The target is an HPt domain-containing protein from Paracoccaceae. Its site combines a strand near the N-terminus with a neighboring helical surface.

Target sequence: MAQVSRLRCDEAMALDPARLVVLYAELGQDAAERVISAAMEDLAGHLNMLEDAATIGHRTRLRRTIAEICVLAEQVGLTSMVRVARHLAQCVEQDDPIAQSAVMARLGRIAERSLTEVWDLGDLSS

The starting design is an 87-residue minibinder: SPTRRVLGPPKTLTLKAKGKEITVQYALAVTEDPNSPYFEVNAYFAFWYDGELILVVRGFTIPKSEDVLKIAEEKIKEKVKKIVESQ

Predicted starting complex, target first:
Amino acid sequence: MAQVSRLRCDEAMALDPARLVVLYAELGQDAAERVISAAMEDLAGHLNMLEDAATIGHRTRLRRTIAEICVLAEQVGLTSMVRVARHLAQCVEQDDPIAQSAVMARLGRIAERSLTEVWDLGDLSS
Amino acid sequence: SPTRRVLGPPKTLTLKAKGKEITVQYALAVTEDPNSPYFEVNAYFAFWYDGELILVVRGFTIPKSEDVLKIAEEKIKEKVKKIVESQ
């Protein structure tokens, strides 16, 4: 019996299908979907922490939170989010607050699409 | 006891359906029982169609005497074409 899932996301947001199929093949469907769901929840938490860290100007927390976002996004194949998070890390290292604000806004838009519209996998299996 | 393994890195295939060229990425997991003449194969494949990423899980059995990769690719193409044509 084939199960078909649909993920609403445009190609410019670039989910990496190769990463997803590897995750499914290595873990099986049920375990892969649990790992993805857990990673997405953790990612949402780190994105909230990112805004808090930026507001208070805590550079060490900001760097750490960006690194965690990169790891989690890579795990689930969110390639555009990884790229923008790495750009944000550069802005923080260069101490460029105008670029940092712009890149954080871009990261927020990508995250909103990826986290709220794409990853309701359970509803698609019925 | 049956053992499960993934066959290599993810692979890519292309096909045409409804006048569109579709690129499919897939991975295979094979479960082998030494006492069975069959592999149990799970194919995990994904492709973009009309702005959506469609991910499919499909299981089937293949005799151990057959070319697993060739048969799996044929079944993936058939299923992708069927999905696209039902859109």

The binder's fifth strand pairs with the target's strand, while its sheet lies against the helix. All structures and binding changes here are computed predictions, not experimental observations. Each trial makes substitutions in the best binder so far, called the reference.

## Trial 1

Do Val6Tyr, Leu55Trp and Val57His, in your opinion, push predicted affinity up or down? Val6 touches target Ala25 and Glu26; Leu55 and Val57 pair with the target's strand and touch its Tyr24.

Down. The binder adopts a different pose, with Trp55 against target Ala18 and Val22 and His57 disengaged. The larger side chains may not fit the original pairing.

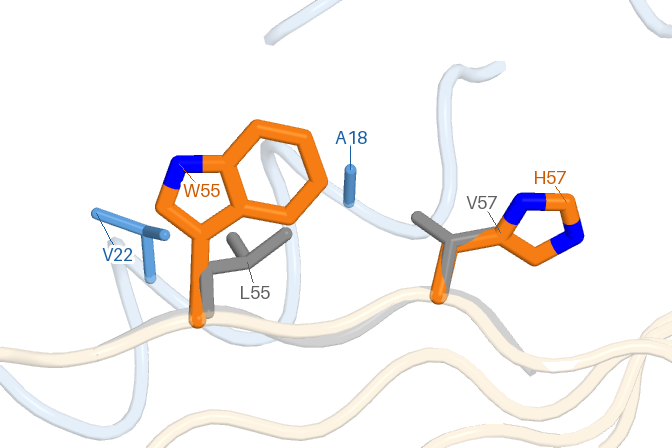
Leu55Trp and Val57His with target Ala18 and Val22, the old binder overlaid on the new pose (old side chains gray, new orange, target residues blue). Dashes in these pictures mark polar contacts in a single prediction; some don't hold up in repeat predictions, and the text doesn't count them.

## Trial 2

Is predicted binding enhanced by Ala27Leu, Tyr44Leu and Lys79Tyr? Ala27 meets target Val21, Tyr44 covers target Tyr24 and Ala25, and Lys79 grazes target Ala2.

No, it is greatly diminished, and no reliable pose emerges. Crowding at binder position 27 or losing the ring at 44 could be responsible.

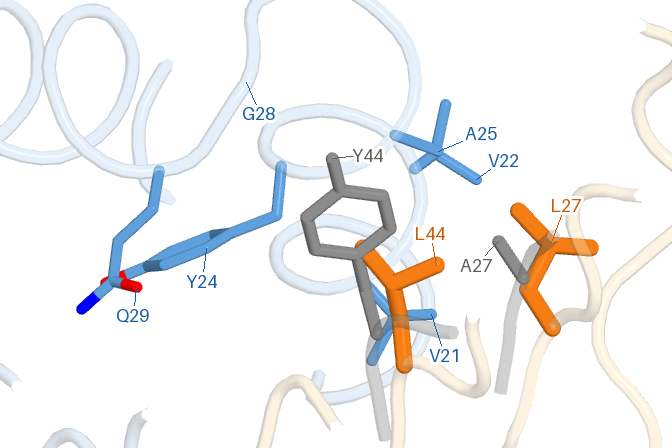
Tyr44Leu and Ala27Leu with target Val21, Tyr24 and Ala25.

## Trial 3

Could Ile54Leu, Leu55Tyr and Gln87Leu tighten the modelled hold? Ile54 skims the target's strand, Leu55 pairs with target Ser5, and Gln87 hydrogen-bonds to target Arg6.

No, it loosens. Leu54 now pairs with target Leu7, Tyr55 meets target Arg6, and Leu87 disengages, suggesting that the strand slips into a poorer register.

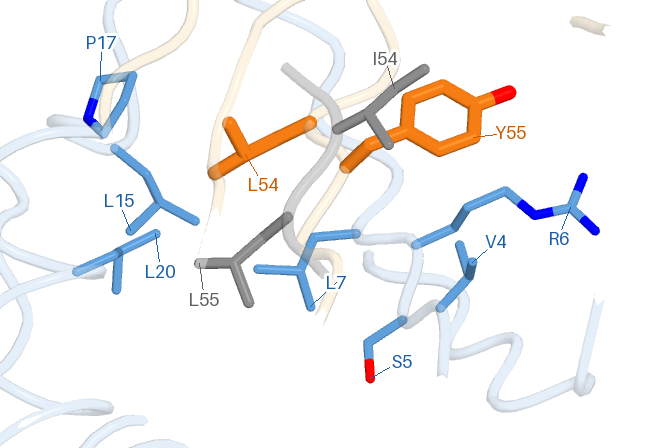
Ile54Leu and Leu55Tyr with target Arg6 and Leu7, the old binder overlaid on the new pose.

## Trial 4

Which direction does predicted binding move with Arg4Thr, Tyr26Ile and Val57Arg? Arg4 hydrogen-bonds to the backbone of target Ala25 and Glu26, Tyr26 grazes target Val21, and Val57 contacts target Tyr24 and Gln29.

Nowhere; it stays about flat. Thr4 loses those bonds, while Arg57 keeps its strand pairing and adds a hydrogen bond to target Gln3, perhaps compensating.

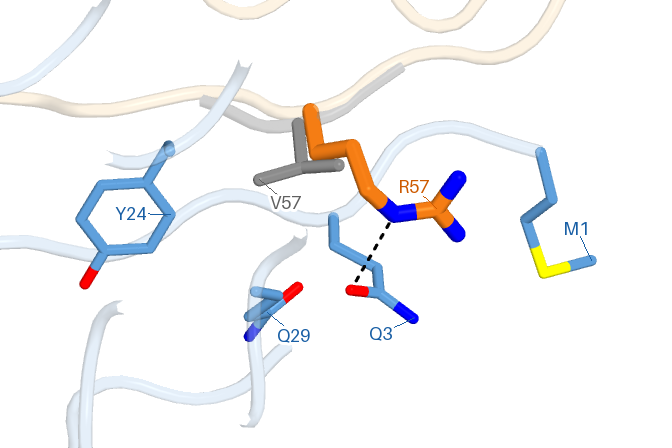
Val57Arg with target Gln3, Tyr24 and Gln29.

## Trial 5

Can you tell whether Ala27Gly, Trp48Phe and Val57Ile gain or lose predicted affinity? Ala27 touches target Val21; Trp48, target Cys9, Leu15 and Pro17; and Val57, target Tyr24 and Gln29.

The variant gains, becoming the reference. Ile57 keeps valine's contacts, Gly27 only brushes the helix, and Phe48 retains target Cys9 and Pro17. Binder Gly51 gains a backbone hydrogen bond with target Cys9, so the smaller side chains may let the pairing extend, though no substitution is tested alone.

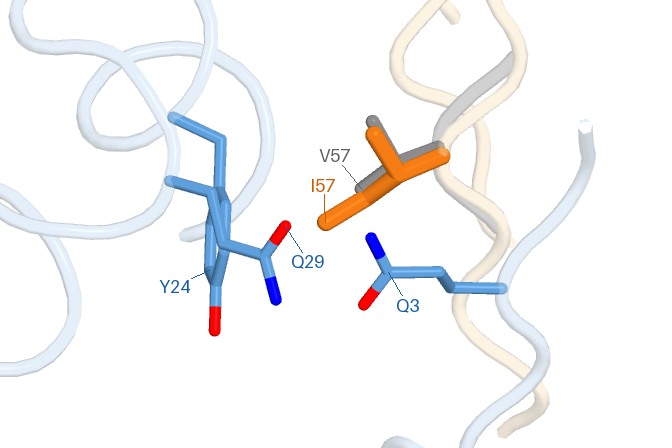
Val57Ile with target Gln3, Tyr24 and Gln29.

## Trial 6

Would you say Gln25Lys, Tyr26Phe and Ala46Val push computed affinity up or down? Gln25 rests on target Pro17 and Ala18, while Tyr26 and Ala46 only skim that helix.

Neither direction, it seems. Val46 settles against target Pro17 and Val21, but Lys25 gives up target Ala18, possibly an even trade.

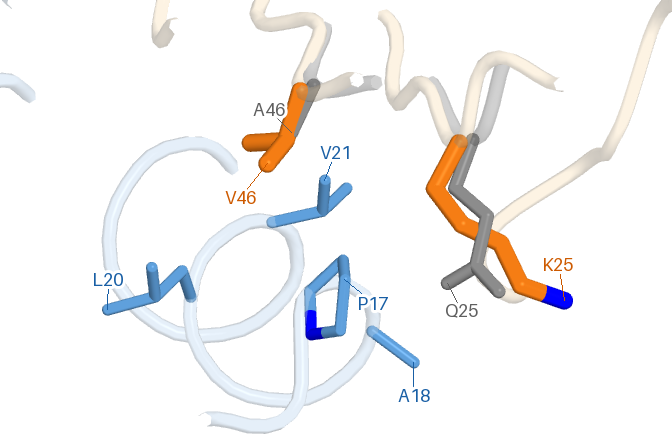
Gln25Lys and Ala46Val with target Pro17, Ala18 and Val21.

## Trial 7

Is modelled binding enhanced by Arg4Tyr, Phe48Trp and Ile57Pro? Arg4 bonds to target Ala25 and Glu26, Phe48 touches target Cys9 and Pro17, and Ile57 pairs with target Gln3.

No, diminished. Tyr4 keeps only the bond to target Ala25. Trp48 reaches target Asp10 and Glu11, but backbone pairing disappears at binder positions 51 and 57. Proline has no amide hydrogen to donate, which probably frays the strand.

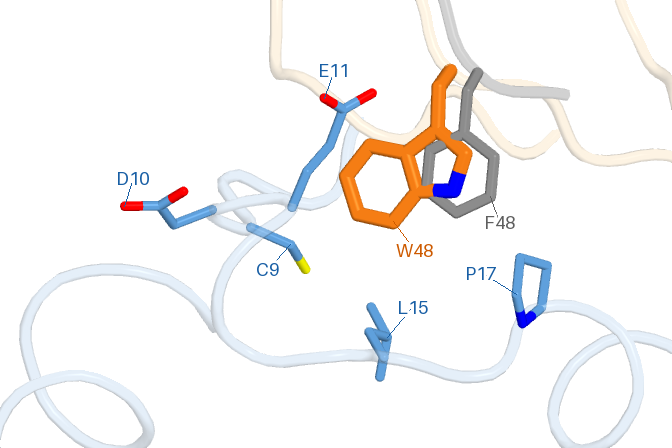
Phe48Trp with target Cys9, Asp10, Glu11 and Pro17.

## Trial 8

Could Tyr44Met, Leu53Phe and Val56Met give a tighter predicted hold? Tyr44 contacts target Tyr24 and Ala25; Leu53, target Cys9, Leu15 and Pro17; and Val56, target Val4.

No, a looser one. The methionines keep the same partners, and Phe53 trades target Cys9 for Leu20. Binder Glu52 loses a salt bridge with target Arg6, which may contribute.

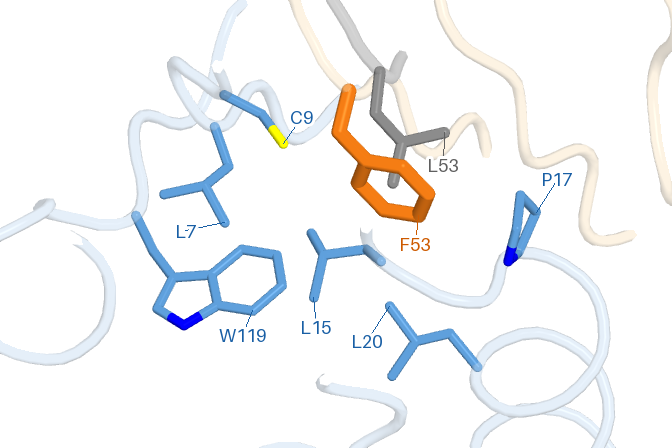
Leu53Phe with target Cys9, Leu15, Pro17 and Leu20.

## Trial 9

Which way does computed binding move with Gln25Leu, Ile57Pro and Leu69Arg? Gln25 touches target Pro17 and Ala18, Ile57 pairs with target Gln3, and Leu69 has no stable target contact.

Downward. Leu25 adds target Val21, but Pro57 again loses the backbone bond and the contact with target Tyr24, probably the greater cost.

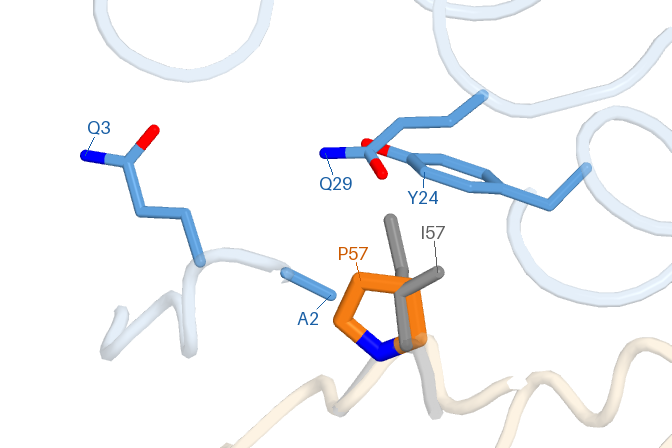
Ile57Pro with target Gln3, Tyr24 and Gln29.

## Trial 10

Does the binder gain or lose predicted affinity with Val6Ile, Gln25Asn and Ile57Lys? Val6 and Gln25 lie along the target's helix, and Ile57 against its Tyr24 and Gln29.

It loses a great deal. Ile6 and Asn25 preserve the old contacts, while Lys57 stays paired but leaves target Tyr24 and Gln29. Losing isoleucine's packing may matter, although arginine's harmless showing in trial 4 makes this explanation incomplete.

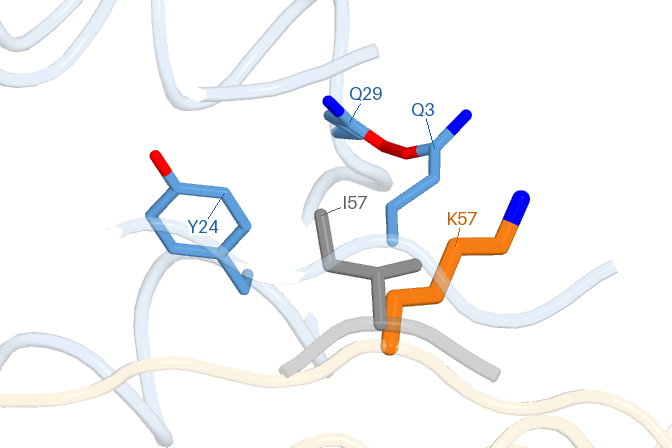
Ile57Lys with target Gln3, Tyr24 and Gln29.

## Trial 11

In your view, do Val6Tyr, Pro10Tyr and Tyr44Trp push modelled affinity up or down? Val6 touches target Ala25 and Glu26; Pro10, target Val21 and Val22; and Tyr44, target Tyr24 and Ala25.

Far down. The binder cannot be placed with confidence, perhaps because three enlarged side chains crowd the same helix.

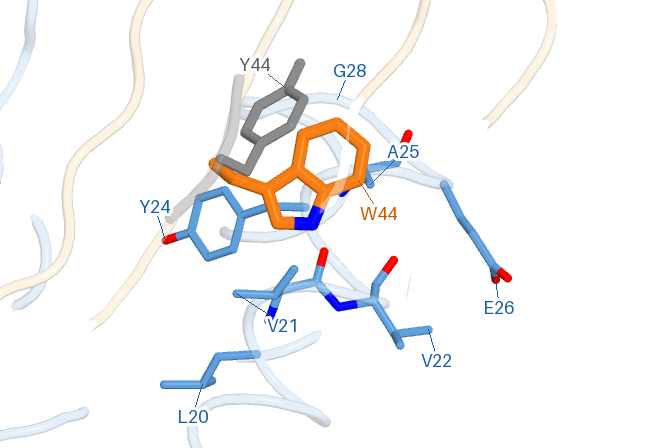
Tyr44Trp overlaid on the earlier pose, with target Val21, Tyr24 and Ala25.

## Trial 12

Is predicted binding enhanced by Arg4Trp, Gly51Trp and Leu55Ser? Arg4 bonds to the target's helix, loop residue Gly51 pairs with target Cys9, and Leu55 touches target Tyr24.

No, it is sharply diminished, leaving no dependable pose. Tryptophan may distort a turn suited to glycine, and serine offers little hydrophobic surface.

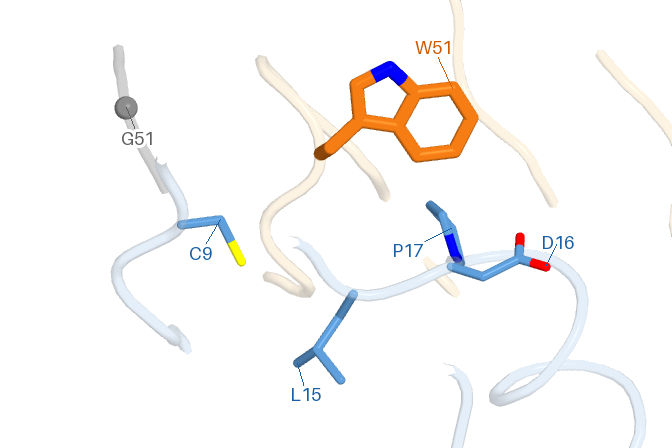
Gly51Trp overlaid on the earlier pose, with target Cys9, Leu15 and Pro17.

## Trial 13

Could Gln25Val, Leu53Phe and Lys82Glu tighten the computed hold? Gln25 meets target Pro17 and Ala18, Leu53 meets target Cys9, Leu15 and Pro17, and Lys82 has no lasting target contact.

Yes, it tightens, and this variant becomes the reference. Val25 adds target Val21, Phe53 adds target Leu7 and Leu20, and Glu82 stays clear. Fuller hydrophobic packing probably helps, but Leu53Phe also appears in trial 8's loss, so the accompanying substitutions matter.

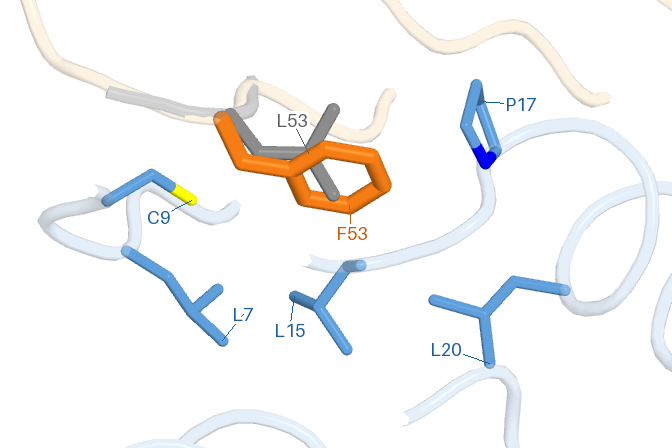
Leu53Phe with target Leu7, Cys9, Leu15, Pro17 and Leu20.

## Trial 14

Which direction does predicted binding take with Ser1Asp, Thr12Val and Ala29Met? Only Ala29, on the third strand, reaches the target, grazing its Ala25.

Steeply downward. Met29 gains nothing, binder Arg4 loses its hydrogen bonds, and binder Pro10 leaves target Val21. Methionine may nudge the sheet away, but the contacts do not explain so large a drop.

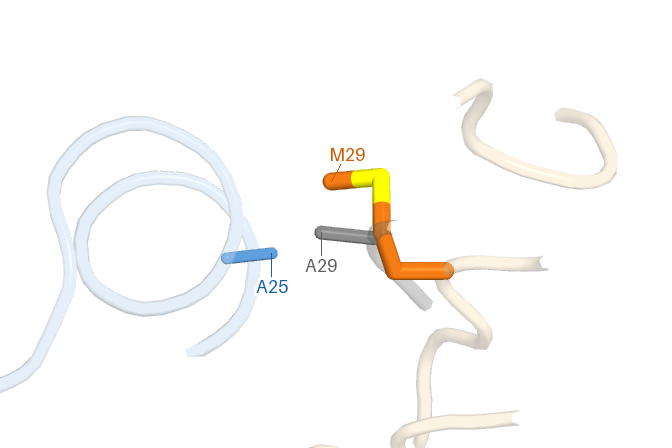
Ala29Met with target Ala25.

## Trial 15

Can you tell whether Tyr26Arg, Phe53Tyr and Gln87Arg gain or lose modelled affinity? Tyr26 and Gln87 brush target Val21 and Arg6 respectively, and Phe53 sits among target Leu7, Leu15 and Leu20.

The variant loses heavily and has no trustworthy pose. A hydroxyl may be costly in that nonpolar patch, and Arg87 could repel target Arg6.

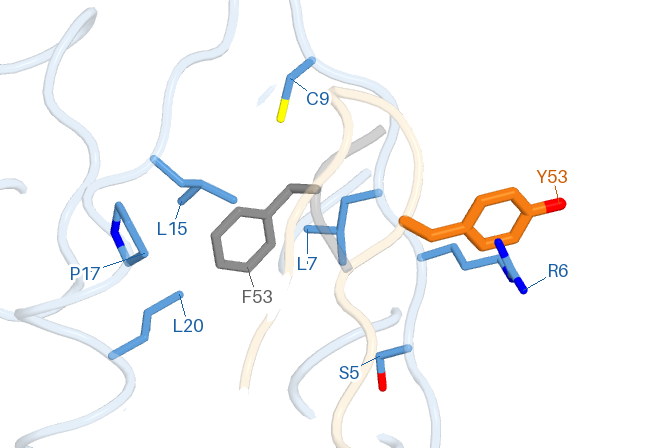
Phe53Tyr overlaid on the earlier pose, with target Leu7, Leu15 and Leu20.

## Trial 16

Do you think Ala29Ile, Glu52Phe and Ile57Thr push predicted affinity up or down? Ala29 grazes target Ala25, Glu52 forms a salt bridge with target Arg6, and Ile57 contacts target Tyr24 and Gln29.

Far down. Ile29 presses on target Ala25, Phe52 moves to target Arg8, and Thr57 hydrogen-bonds to target Gln29. These apparently cannot replace the salt bridge and the packing against target Tyr24.

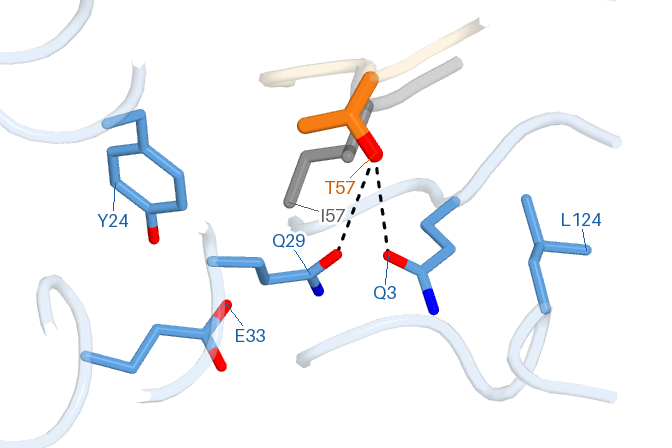
Ile57Thr with target Gln3, Tyr24 and Gln29.

## Trial 17

Is computed binding enhanced by Arg4Leu, Val25Trp and Gln87Trp? Arg4 bonds to the target's helix, Val25 fits against its Pro17, Ala18 and Val21, and Gln87 brushes target Arg6.

No, it is greatly diminished, and the pose is uncertain. Since trial 4 tolerates losing Arg4, bulk at binder position 25 seems a likelier cause.

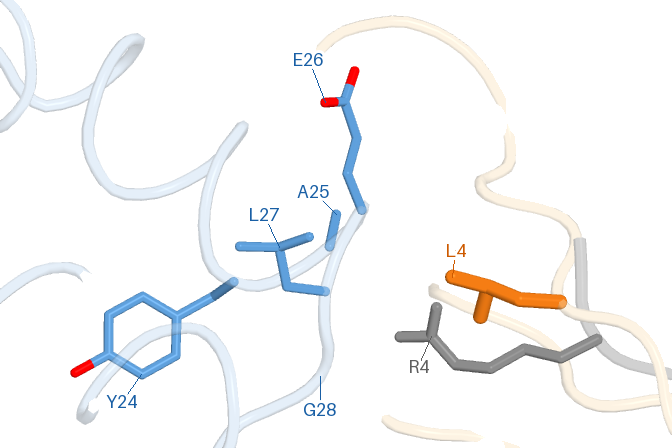
Arg4Leu overlaid on the earlier pose, with target Ala25 and Glu26.

## Trial 18

Could Arg4Tyr, Phe48Trp and Arg58Leu give a tighter predicted hold? Arg4 bonds to target Ala25 and Glu26, Phe48 touches target Cys9 and Pro17, and Arg58 touches target Ala2.

No, a far looser one, with no convincing pose to interpret. The first two substitutions also feature in trial 7's loss, so either may be unfavorable.

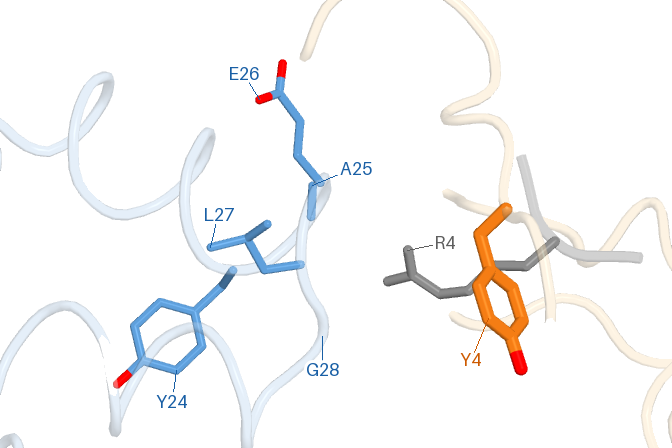
Arg4Tyr overlaid on the earlier pose, with target Ala25 and Glu26.

## What does this target want?

The best design comes from trial 13 and is predicted to bind far better than the start. It carries Gln25Val, Ala27Gly, Trp48Phe, Leu53Phe, Val57Ile and Lys82Glu.

Final sequence: SPTRRVLGPPKTLTLKAKGKEITVVYGLAVTEDPNSPYFEVNAYFAFFYDGEFILVIRGFTIPKSEDVLKIAEEKIKEKVKEIVESQ

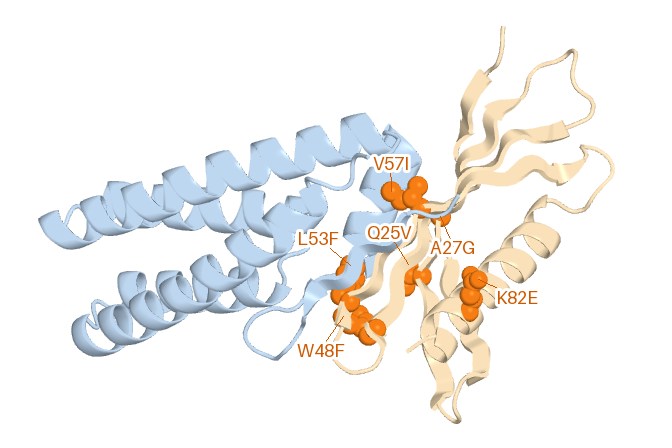
The final complex, with the target pale blue, the binder pale orange and side chains that differ from the start as orange spheres.

The predictions favor intact backbone pairing of binder Gly51, Phe53, Leu55 and Ile57 with target Cys9, Leu7, Ser5 and Gln3. They favor nonpolar binder side chains around it: phenylalanine at 48 and 53 near target Pro17, valine at 25 against the helix, and Leu55, Ile57 and the ring of Tyr44 around target Tyr24. On the polar side, binder Glu52 complements target Arg6, and binder Arg4 bonds to the helix backbone, though it seems replaceable in one combination.

Because substitutions always come in groups, individual preferences remain inferences. The predictions generally disfavor added bulk at binder positions 6, 27, 29, 51 and 55, tryptophan at 25, a hydroxyl at 53, and proline, lysine or threonine in place of Ile57.